Engineer: The target is L-rhamnose 1-epimerase: MQRMAFMIRLKPEKIPEYKDLHANAWPGILKQISACNIRNYTIFLRQPENLLVGVYEYHGDDHDADMARMGEDPETRKWWALTDPCQMPLESAGPGEWWSPLEEVFHHD

The starting antibody Fv, with its heavy (HC) and light (LC) chains each numbered sequentially, is: VH: EVQLVQSGAEVKKPGSSVKVSCKASGYISPNDGAHWVRQAPGQGLEWIGEINSLLGMTKYNQKFKDRATLTVDKSTSTAYMELSSLRSEDTAVYYCARIFVLGIFGNVHVWGQGTLVTVSS VL: DIQMTQSPSSVSASVGDRVTITCKASQSVGNYYAWYQQKPGKSPKLLIYKYYNLRSGVPSRFSDSGSGTDFTLTISSLQPEDFATYFCQQFYSAPVTFGGGTKVEIK

Analyst: All structures and binding changes here are computed predictions, not observations.

Engineer: HC Gly103 lightly brushes the target's Trp80, Asp84, Trp98 and Trp99. If HC Gly103→Met were made, would binding suffer?

Analyst: Yes, predicted binding would suffer badly, so the start remains the running best. The variant has no reliable pose to inspect, but there is probably too little room for methionine.

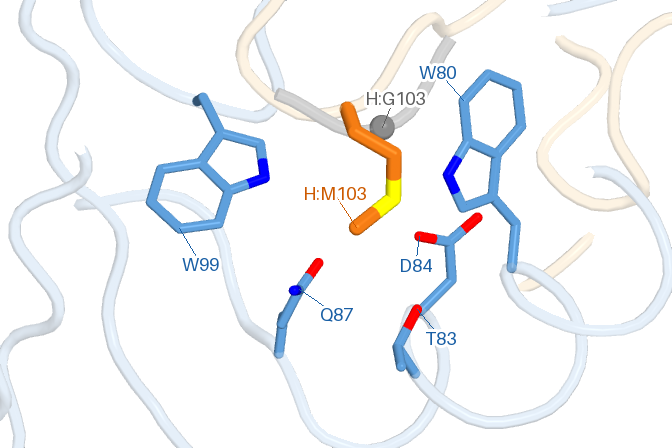
HC Gly103→Met, old residue in gray and new in orange, with target Trp80, Asp84 and Trp99 in blue. Dashes in these pictures mark polar contacts in a single prediction; the text follows the consensus of the predictions, so the two can differ.

Engineer: LC Phe91 rests against target Gly94 and Pro95. Does LC Phe91→Leu compromise recognition?

Analyst: No, predicted recognition improves, making this the running best. Leucine only grazes those residues, while LC Tyr51 gains a hydrogen bond to target Glu97. Removing the bulky ring may let neighboring loops settle better.

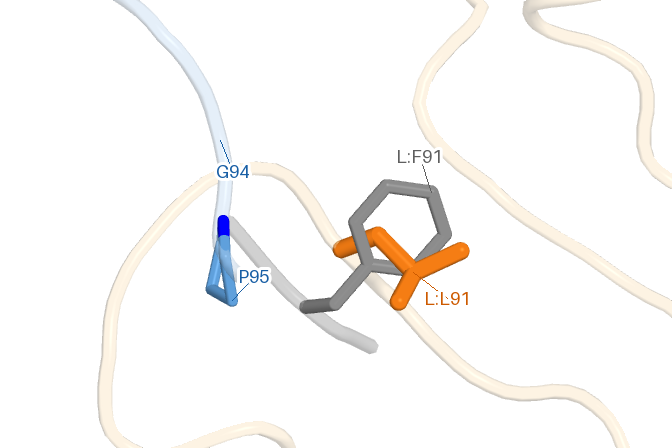
LC Phe91→Leu beside target Gly94 and Pro95.

Engineer: LC Tyr92 skims the same target pair. Will LC Tyr92→Lys let the binder engage more strongly?

Analyst: Yes, more strongly in the prediction, and it carries forward. Lysine's contact is just as faint, but target Arg77 gains a hydrogen bond with the HC Ile28 backbone and packing from HC Pro30. The effect may be indirect, since local contacts don't explain it.

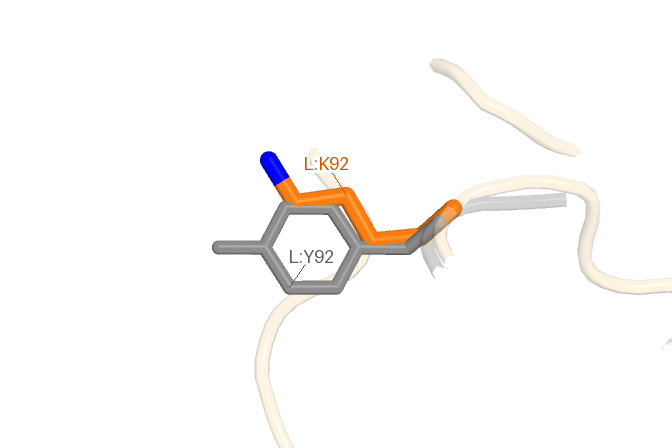
LC Tyr92→Lys, with no target residue near enough to draw.

Engineer: HC Glu50 lies against target Pro95 and hydrogen-bonds to the backbone of Gly96. How does HC Glu50→Asn alter the interaction?

Analyst: It leaves the modelled interaction about the same, so glutamate stays. The shorter asparagine scarcely reaches either residue, suggesting that the hydrogen bond brings little net benefit.

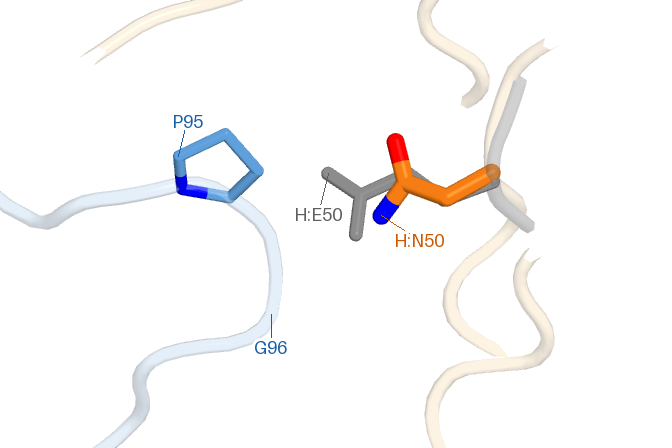
HC Glu50→Asn with target Pro95 and Gly96.

Engineer: In the running best, HC Gly103 grazes target Trp80, Asp84 and Trp99. Does HC Gly103→Glu improve complementarity?

Analyst: No, predicted binding worsens sharply, and glycine stays. Glutamate presses against both tryptophans and hydrogen-bonds to target Gln87 and Trp99, but sits near the negative Asp84. LC Tyr51 also loses its bond to target Glu97. Given methionine's result, crowding is a likely cause, with charge repulsion added.

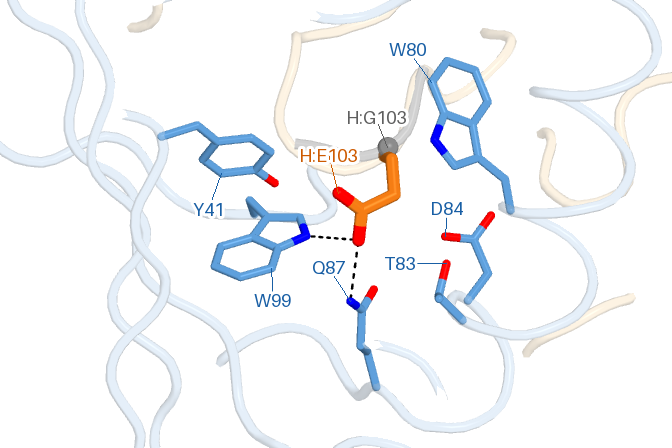
HC Gly103→Glu among target Trp80, Asp84, Gln87 and Trp99.

Engineer: HC Asn31 hydrogen-bonds to target Asp84 and leans on Trp98. If HC Asn31→Asp were made, would binding suffer?

Analyst: Yes, it is expected to suffer greatly, so asparagine stays. Aspartate holds no lasting contact, and nearby HC residues lose contacts with target Glu72 and Arg77. Replacing a hydrogen-bond donor with a negative charge probably pushes the loop away from Asp84.

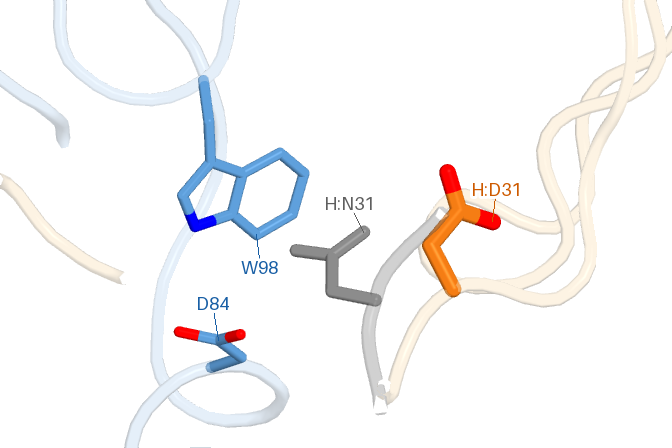
HC Asn31→Asp with target Asp84 and Trp98.

Engineer: HC Ile104 nestles against target Phe6, Tyr41, Gly54 and Trp99. Does HC Ile104→Gly compromise recognition?

Analyst: Yes, predicted recognition is severely compromised, and isoleucine stays. No dependable pose emerges. Deleting the side chain presumably removes a hydrophobic anchor from this largely aromatic pocket.

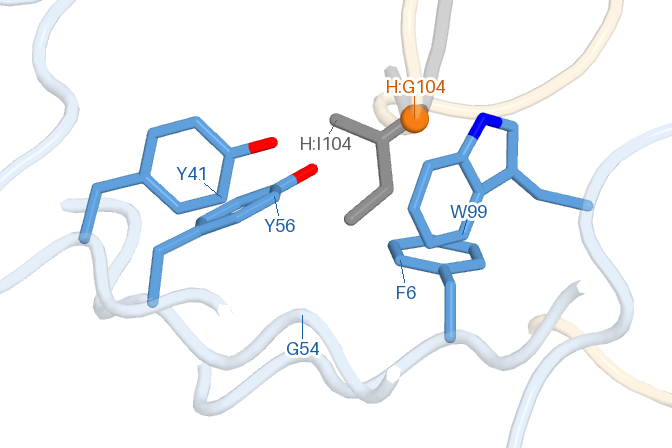
HC Ile104→Gly with target Phe6, Tyr41, Gly54, Tyr56 and Trp99.

Engineer: This round repeats HC Gly103→Met, now with both LC substitutions present and the glycine just touching target Trp80, Asp84 and Trp99. Will the binder engage more strongly?

Analyst: No, far less strongly by prediction, so the running best stands. Again the pose is uncertain. The LC changes apparently do nothing to make room here.

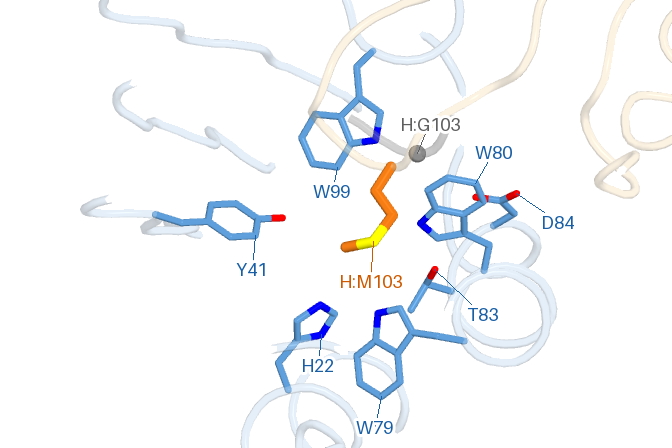
HC Gly103→Met with target Tyr41, Trp80, Asp84 and Trp99.

Engineer: HC Tyr27 lies against target Glu72 and Arg77. How does HC Tyr27→Gly alter the interaction?

Analyst: The computed interaction is greatly diminished, and tyrosine stays. Glycine's backbone hydrogen-bonds to Arg77, but HC Ile28 loses its own bond there, and HC Pro30 loses its packing against target Arg77 and Trp80. The ring likely both supplies contact surface and braces the loop.

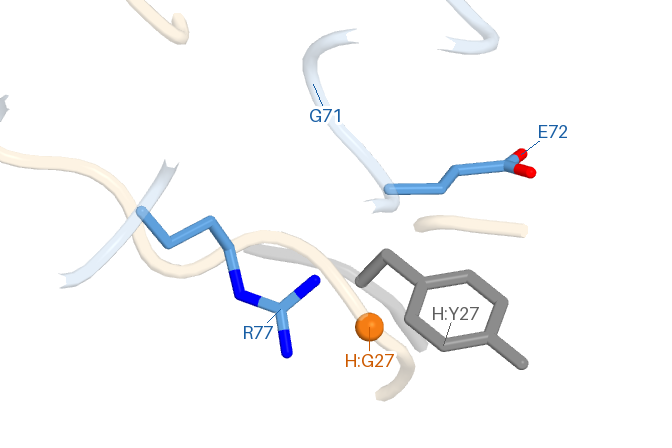
HC Tyr27→Gly near target Gly71, Glu72 and Arg77.

Engineer: HC Gly33 has no consistent contact with the target. Does HC Gly33→Phe improve complementarity?

Analyst: Yes, predicted binding improves greatly, and this becomes the running best. Phenylalanine settles against target Gly96, Glu97 and Trp98, while HC Lys59 gains a hydrogen bond to the backbone of target Ala93. Unlike HC Gly103, this glycine seems to border empty space that a ring can fill.

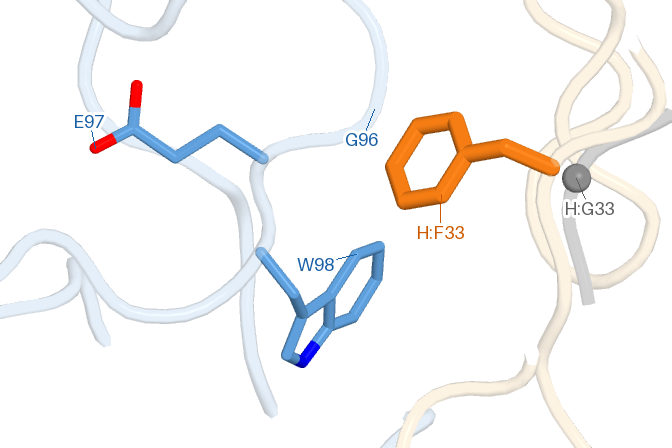
HC Gly33→Phe with target Gly96, Glu97 and Trp98.

Engineer: HC Asn31 still bonds to target Asp84 and rests on Trp98. If HC Asn31→Lys were made, would binding suffer?

Analyst: Yes, modelled binding would suffer heavily, so asparagine remains. Lysine forms a salt bridge with Asp84 and still meets Trp98, but the pose shifts. Despite some new packing elsewhere, HC Tyr27 loses target Glu72, and HC Pro30 loses target Arg77 and Trp80. With either charge faring poorly, the position appears to need a compact, neutral donor.

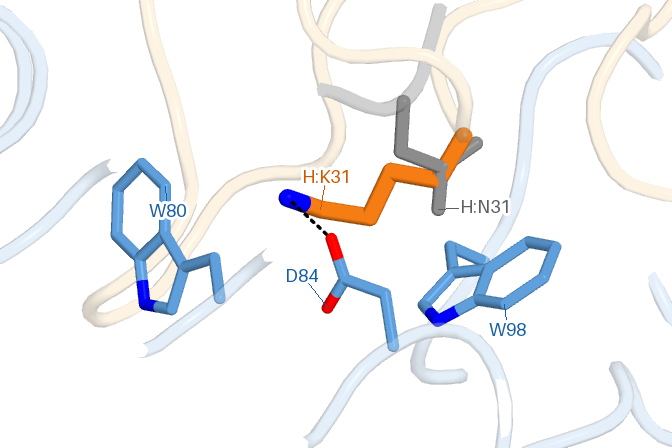
HC Asn31→Lys with target Trp80, Asp84 and Trp98.

Engineer: LC Ser93 only brushes target Pro95. Does LC Ser93→Lys compromise recognition?

Analyst: No, predicted recognition is essentially unaffected, and serine stays. Lysine touches Pro95 just as lightly, so its extra length probably extends into solvent.

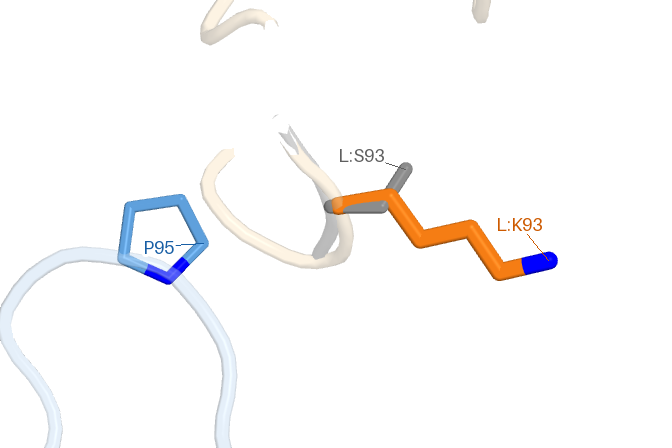
LC Ser93→Lys near target Pro95.

Engineer: LC Ser56 sits against target Asp64 and bonds to it through its own backbone. Will LC Ser56→Asn let the binder engage more strongly?

Analyst: No, it is expected to engage about as strongly, so the running best holds. Asparagine keeps only a glancing contact with Asp64, suggesting that this interaction contributes little.

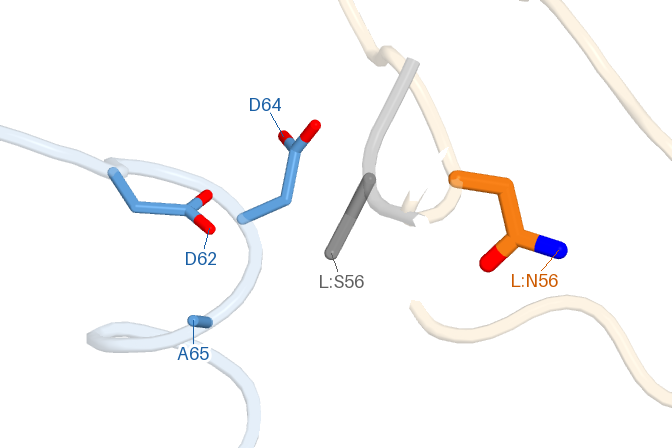
LC Ser56→Asn with target Asp62, Asp64 and Ala65.

Engineer: From that same serine contact with target Asp64, how does LC Ser56→Pro alter the interaction?

Analyst: It leaves the predicted interaction practically unaltered, and serine is retained. Proline lacks a backbone amide hydrogen and makes no persistent target contact, again implying that the bond is dispensable.

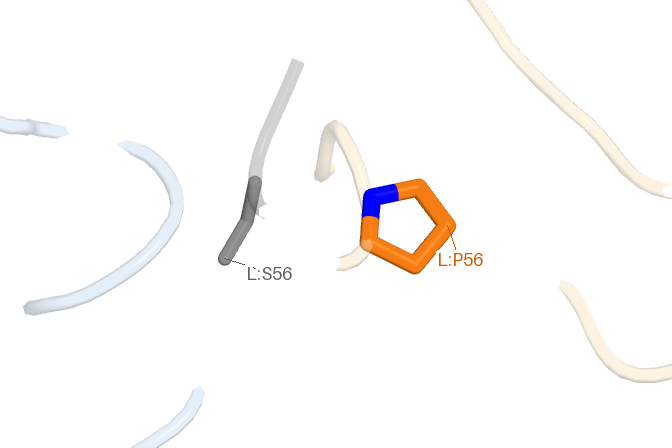
LC Ser56→Pro, with the old binder overlaid on the new pose and no target residue near enough to draw.

Engineer: LC Leu91 grazes target Gly94 and Pro95. Does LC Leu91→Lys improve complementarity?

Analyst: No, computed binding is about unchanged, and leucine stays. Lysine makes the same faint contacts, which fits the idea that the earlier gain comes from losing phenylalanine's ring rather than from anything special about leucine.

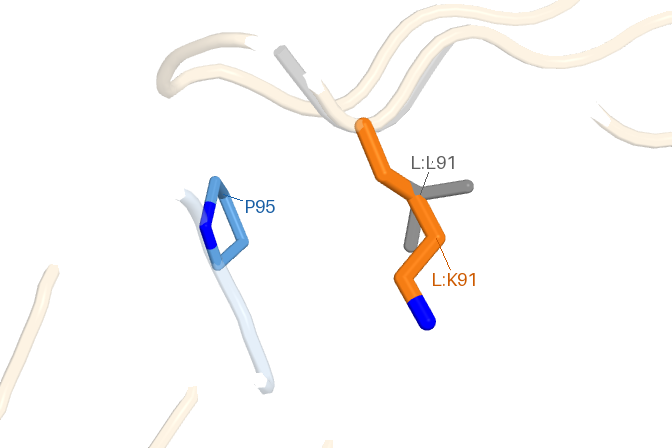
LC Leu91→Lys beside target Pro95.

Engineer: Which design is best overall?

Analyst: The one carrying HC Gly33→Phe and LC Phe91→Leu/Tyr92→Lys. It has a confidently modelled interface and is predicted to bind far better than the start: VH: EVQLVQSGAEVKKPGSSVKVSCKASGYISPNDFAHWVRQAPGQGLEWIGEINSLLGMTKYNQKFKDRATLTVDKSTSTAYMELSSLRSEDTAVYYCARIFVLGIFGNVHVWGQGTLVTVSS VL: DIQMTQSPSSVSASVGDRVTITCKASQSVGNYYAWYQQKPGKSPKLLIYKYYNLRSGVPSRFSDSGSGTDFTLTISSLQPEDFATYFCQQLKSAPVTFGGGTKVEIK

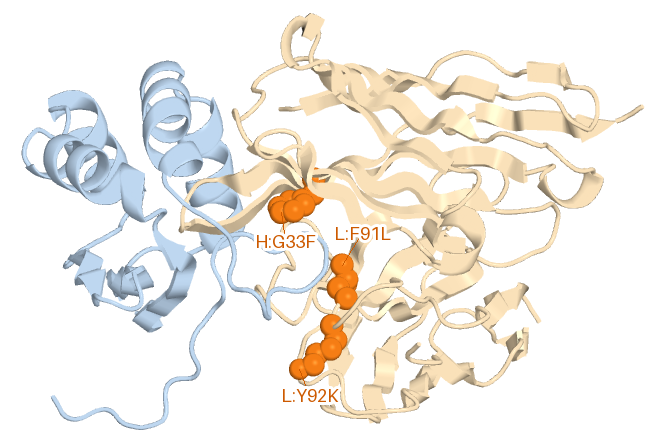
The final complex, target in pale blue and binder in pale orange, with side chains that differ from the start as orange spheres.

Engineer: What does this target want from a binder?

Analyst: The predictions favor hydrophobic packing led by the heavy chain. HC Ile104 fills the pocket at target Phe6, Tyr41 and Trp99. Beside it, HC Leu102 and Phe105 cover the patch around target Met67, though no substitution tests them. Aromatic rings suit HC 27, against target Glu72 and Arg77, and HC 33, along target Gly96 to Trp98. HC 31 does best with neutral asparagine bonding to target Asp84.

On the light chain, the predictions prefer leucine or lysine to phenylalanine at 91, and lysine to tyrosine at 92. LC 56, LC 93 and HC 50 tolerate the substitutions tried.

They disfavor bulk at HC Gly103, either charge at HC 31, and stripping the side chain from HC 27 or HC 104. A new hydrogen bond or salt bridge is not expected to help if it disturbs the surrounding fit.